Mutating a minibinder against an SMI1/KNR4 family protein

The target is an SMI1/KNR4 family protein: MNAGLERLVSLLEVNEPLAPRPATDWSQVEARLGHSLPSDYQALVGELGGGRLDGYLWLLEPDCPNRHYDLVTTDKDQTQILAELWEAGEERPIELVNSGAQVFPWAVTDNGECLYWFARPNVSADDWTIAVNEARGSEWEFFPAGCVEFLDGILSRTLESEILWSRFPTEPHEFRRSATFL

The starting binder is: KKFGFTLEELIEEFDEKEERYEEYVEEALERLKNGNNPSAIFKLLDNRKERFIIFYKDFMKLVEELEKEQ

Predicted structure:
């Protein structure tokens, strides 16, 4: 297990009984998405599943029973939403314009912020970084980290976001799997 | 006690998340006034509403569990 993932998991109180999760067929998920997925995300979801972190941030997972937290559904929906906003004249961040990168969602928040991979062309998914988009406007934030490193940094307060809710993270850290909310 | 929080703390969280939901709606309406794409804004509003409903249902379950423990 990645040392960053081990540290992240050790910070969390998982309040559900531990049940074995079926193995995810990641190549099938990638085929449905039309893009690759970073290996740190695959390991994170493999360990925890999808769910709600600190009552605020939702880690998306494939085949989620709730469509609003499903990885594949969210990828399709958010791609369409962003395209429509930009066609209507909403400002794109200069980082996307200059790089030619795409964004692919991996988490959302209760306040409607969306967390993406910043997927520069010709870069392996394992080297994608993180972007955060403001729910109530066109503000974007970029972090030179993968999703596991980002979450570890946020929970340990060695990274800060100006876009995410100012009270997040909260302690003690809690993870509740998606099935808790059906 | 058993849950690590009180009913008052749970209600305070609800009030804060409801206020943030209301702020989101107000901002989305401002985006409509400023000529943003209505279709995209309505999709964002729908997604935000469904997330609040999920939170609300969880809140109701937690309140019921706290009442059972009494």
């Amino acid at each position: 297990m990645n040392a960053g993932l081990e540290r992240l998991v050790s910070l969390l109180e998982v309040n559900e009984p531990l049940a074995p999760r079926p193995a995810t067929d990641w190549s099938q998920v990638e085929a449905r998405l039309g893009h690759s997925l970073p290996s740190d995300y695959q390991a994170l979801v493999g360990e925890l599943g999808g769910g709600r972190l600190d009552g605020y941030l939702w880690l998306l997972e494939p085949d989620c029973p709730n469509r609003h937290y499903d990885l594949v559904t969210t990828d399709k929906d958010q791609t369409q939403i962003l395209a429509e906003l930009w066609e209507a004249g909403e400002e794109r961040p200069i980082e996307l314009v200059n790089s030619g990168a795409q964004v692919f969602p991996w988490a959302v928040t209760d306040n409607g912020e969306c967390l993406y991979w910043f997927a520069r062309p010709n870069v392996s998914a394992d080297d994608w970084t993180i972007a955060v988009n403001e729910a109530r406007g066109s503000e974007w934030e970029f972090f030179p980290a993968g999703c596991v490193e980002f979450l570890d940094g946020i929970l340990s307060r060695t990274l800060e976001s100006e876009i995410l809710w100012s009270r997040f993270p909260t302690e003690p850290h809690e993870f509740r799997r998606s099935a808790t909310f059906l | 006690k058993k849950f690590g929080f009180t009913l008052e703390e749970l209600i305070e969280e609800f009030d804060e998340k409801e206020e943030r939901y209301e702020e989101y709606v107000e901002e989305a309406l401002e985006r409509l006034k400023n000529g943003n794409n209505p279709s995209a804004i309505f999709k964002l509003l729908d997604n935000r509403k469904e997330r609040f409903i999920i939170f609300y249902k969880d809140f109701m379950k937690l309140v019921e569990e706290l009442e059972k423990e009494q």

All structures and binding effects described here are computed, not measured.

The first design changes the binder's R to W at position 20, in helix 1, and is predicted to improve binding. The arginine lies against target N111 and W165; tryptophan keeps both and also reaches Y56 and D110. Its broad ring probably covers this partly aromatic patch better. This becomes the current lead.

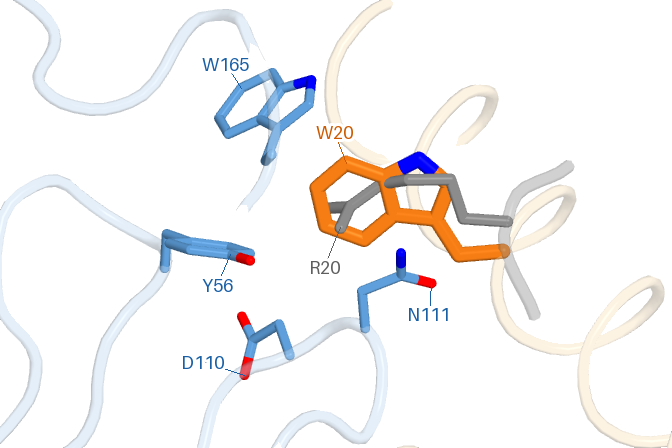
R to W at position 20, with the old side chain gray, the new one orange, and target Y56, D110, N111 and W165 blue. Each close-up shows one of several predicted models, with close polar atoms joined by dashes; the discussion ignores those that don't recur across predictions.

K to L at position 43, in helix 2, is expected to reduce affinity sharply. The lysine rests on target I81 and forms a salt bridge with E84. The mutant cannot be placed reliably, but the lost charge is a plausible cause.

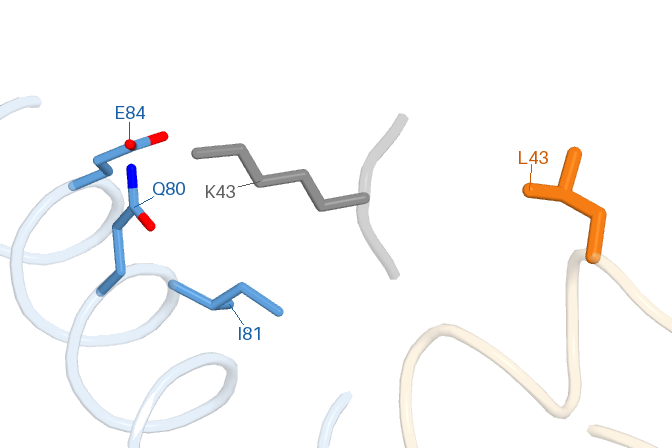
K to L at position 43, overlaid on the earlier pose near target Q80, I81 and E84.

In the loop between the helices, N to S at position 37 is predicted to impair binding severely. The asparagine only grazes target E84 and A88, and serine yields no dependable complex, so the contacts leave this unexplained.

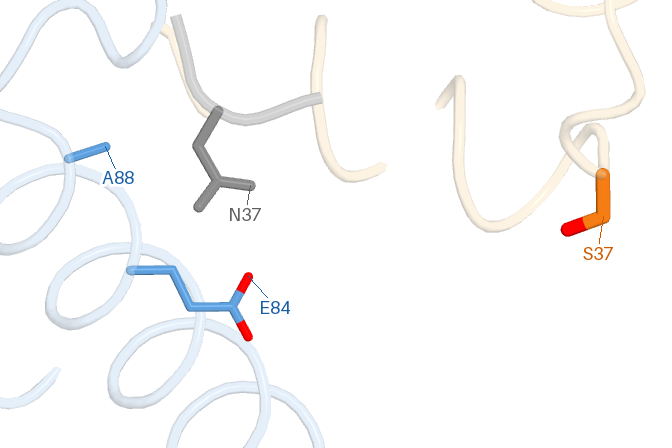
N to S at position 37, overlaid on the earlier pose near target E84 and A88.

Pairing E to A at position 16 with F to L at position 55 is expected to reduce affinity greatly. Binder E16, in helix 1, hydrogen-bonds to target W165 and pairs with R167, whereas binder F55, in helix 2, merely brushes target R52. Losing the glutamate looks costly, but the binding mode is uncertain and neither mutation is tested alone.

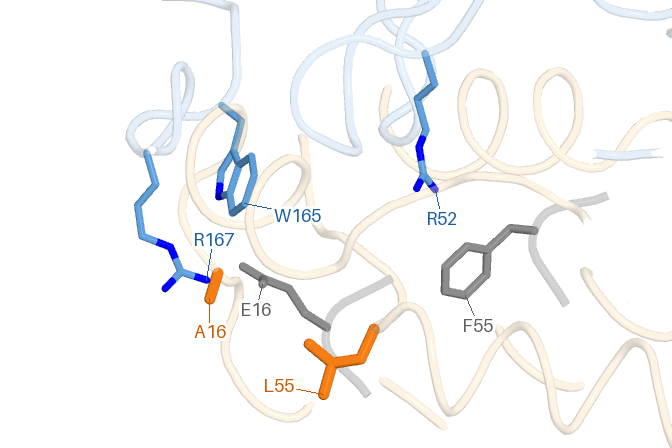
E to A at position 16 and F to L at position 55, on the earlier pose with target R52, W165 and R167.

F to I at position 55 is expected to enhance affinity. A glancing contact with target R52 gives way to packing against D110, and binder K43 gains contact with target D77. The compact, beta-branched side chain may seat helix 2 better. The current lead now carries W20 and I55.

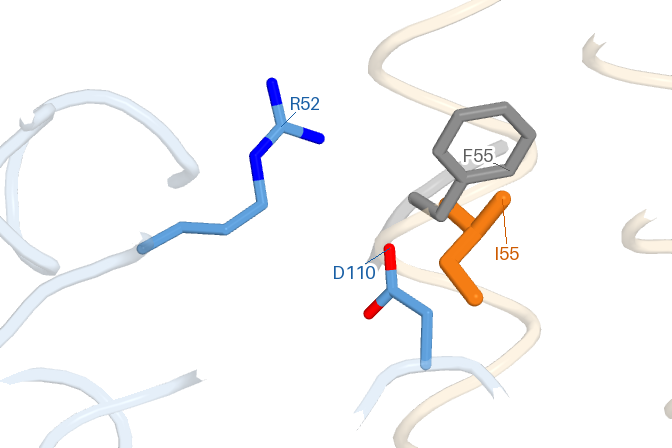
F to I at position 55, with target R52 and D110.

Changing K to F at position 17, in helix 1, is predicted to impair binding badly, leaving no clear placement. Although close to the positive target R52, the lysine makes a salt bridge with target D110 and a hydrogen bond to the G55 backbone. Phenylalanine can supply neither, which likely explains the loss.

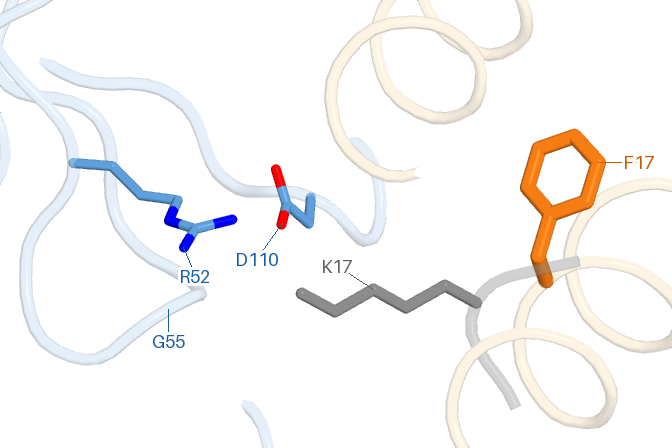
K to F at position 17, on the earlier pose with target R52, G55 and D110.

The next design combines K to M at position 17 with R to K at position 31, and is expected to reduce affinity steeply. Methionine has roughly lysine's reach but no charge for target D110, while binder K31 could in principle keep the arginine's salt bridge to target E90. That casts suspicion on position 17, though there is no trustworthy structure to check.

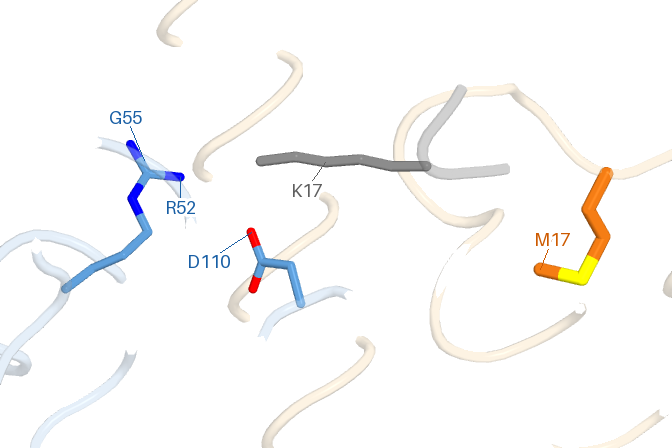
K to M at position 17, on the earlier pose with target R52, G55 and D110.

N to R at position 37 is predicted to impair binding heavily, and its bound arrangement is unresolved. In the current lead, the asparagine sits against target E84. Since smaller and larger replacements both fare poorly, it may help shape the binder's loop.

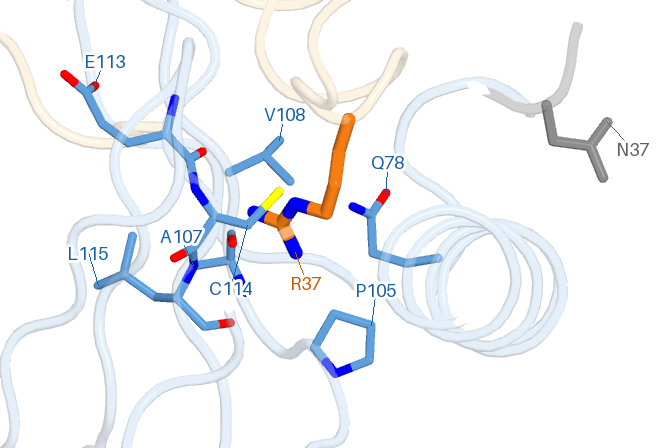
N to R at position 37, on the earlier pose with target residues including Q78, V108 and E113.

Next door, N to M at position 36 is expected to reduce affinity by a wide margin. The asparagine skims target L85, A88 and E90. A long nonpolar chain may suit this partly acidic edge poorly, but without a credible complex that remains a guess.

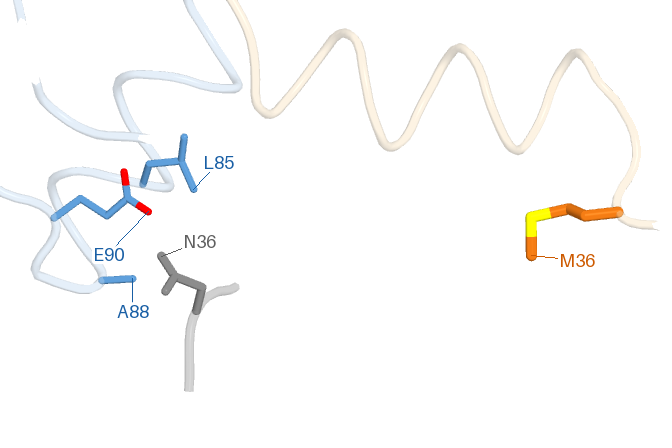
N to M at position 36, on the earlier pose with target L85, A88 and E90.

W to H at position 20 is predicted to impair binding severely. The smaller ring presumably cannot match tryptophan's coverage of target Y56, D110, N111 and W165, although its own contacts cannot be assigned.

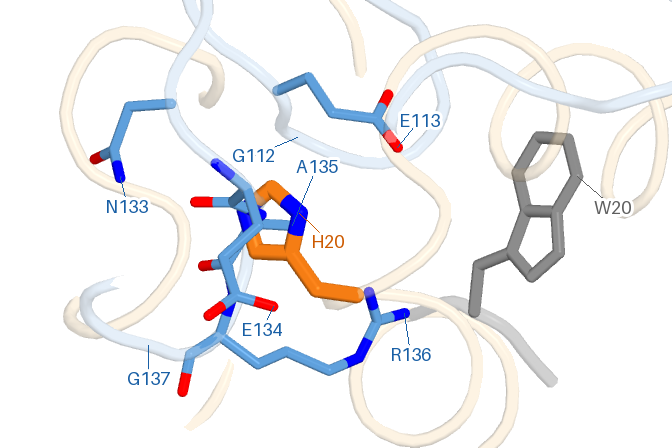
W to H at position 20, on the earlier pose with target residues including G112, A135 and R136.

Together, E to D at position 23 and R to Q at position 31 are expected to reduce affinity. Both helix 1 sites lose salt bridges: the shorter aspartate hardly reaches target R136, and the neutral glutamine lets go of target E90. Binder Y24 also shifts from target A135 to R136, and binder R51 loses its hydrogen bond to target T74. Either mutation could be responsible.

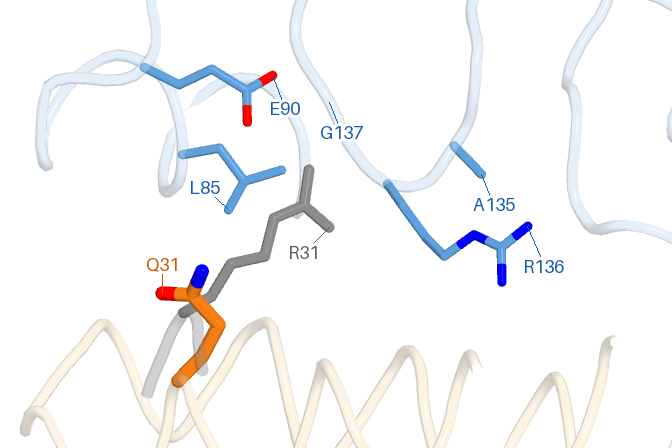
R to Q at position 31, with target L85, E90, A135, R136 and G137.

R to A at position 48, in helix 2, leaves predicted binding about unchanged. The hydrogen bond to the target D110 backbone disappears, along with some contacts elsewhere, but binder R51 now leans on that aspartate, perhaps compensating. The current lead keeps R48.

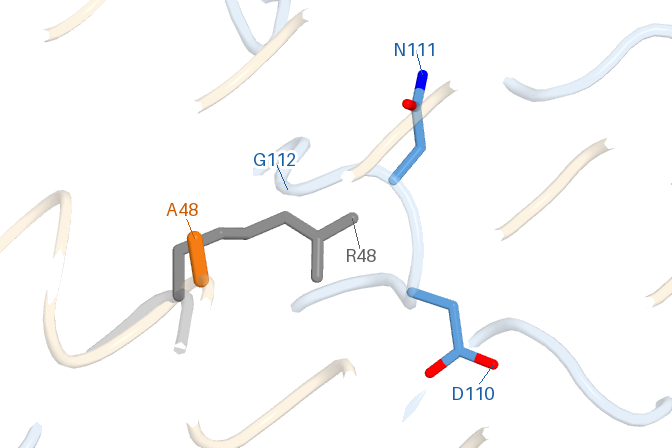
R to A at position 48, with target D110, N111 and G112.

With Y to R at position 24, in helix 1, the mutation is expected to reduce affinity drastically, and no convincing complex emerges. The tyrosine lies on target A135; arginine may sacrifice that packing while bringing positive charge near target R136.

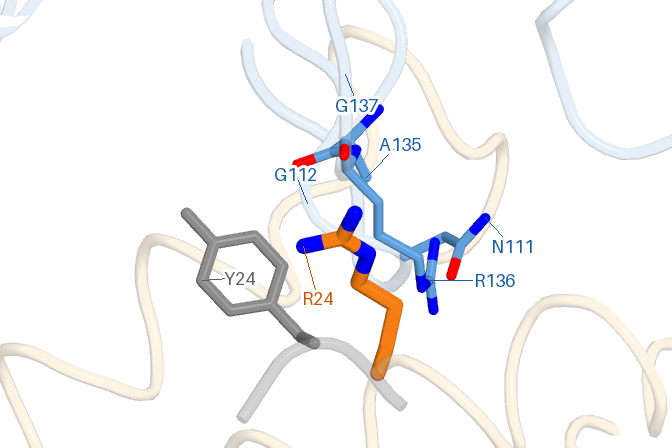
Y to R at position 24, on the earlier pose with target residues including N111, A135 and R136.

K to L at position 17 plus E to S at position 50 is predicted to impair binding greatly. Leucine cannot make lysine's polar bonds, and serine may lose the glutamate's helix 2 contact with target H68. The geometry is uncertain and the effects inseparable, but the result fits the other replacements of binder K17.

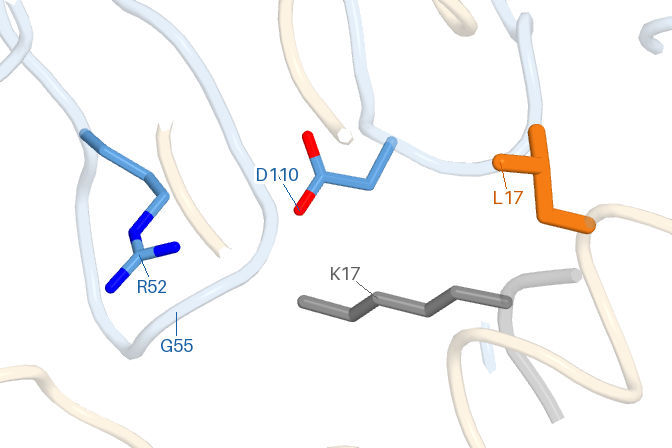
K to L at position 17, on the earlier pose with target R52, G55 and D110.

W to H at position 20 plus N to S at position 36 is predicted to improve binding. Histidine retains only target N111, while serine nestles against target E90 and hydrogen-bonds to it. Binder E13 and K17 gain packing against target W165, and binder E16 against target R167, although the binder's A40 backbone loses its hydrogen bond to target E84. Because H20 alone fares so poorly, S36 makes the difference in this background, perhaps by anchoring the loop. Whether it would help alongside W20 is untested. Both mutations are kept.

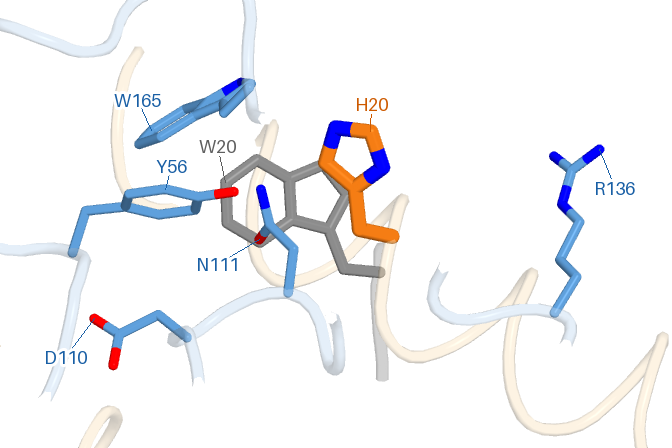
W to H at position 20, with target Y56, D110, N111, R136 and W165.

That design is the best overall, carrying H20, S36 and I55, which together are expected to enhance affinity greatly over the start: KKFGFTLEELIEEFDEKEEHYEEYVEEALERLKNGSNPSAIFKLLDNRKERFIIIYKDFMKLVEELEKEQ

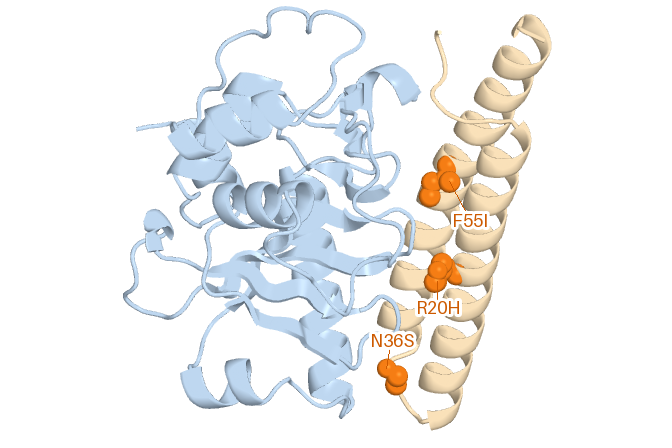
The final complex, with the target pale blue, the binder pale orange, and side chains that differ from the start as orange spheres.

The predictions favor a binder whose first helix matches the target's charges: E16 for target R167, K17 for target D110, E23 for target R136, and R31 for target E90. Binder Y24 adds aromatic packing against target A135. Position 20 depends on context, with tryptophan preferred over arginine, and histidine favored only in company with S36. In the loop, the preference is for a small hydrogen-bonding residue at 36 and asparagine at 37.

Helix 2 supplies much of the modelled packing. Binder A40, I41, K43 and L44 cover the target's I81 and L85 patch, binder R51 and I54 meet target H68 and Y69, and binder D58 pairs with target R52. Isoleucine is favored at 55, while R48 appears dispensable. The changes to avoid, by these predictions, are nonpolar replacements for binder K17 or K43, methionine at 36, arginine at 24, and combinations that strip helix 1 of its salt bridges.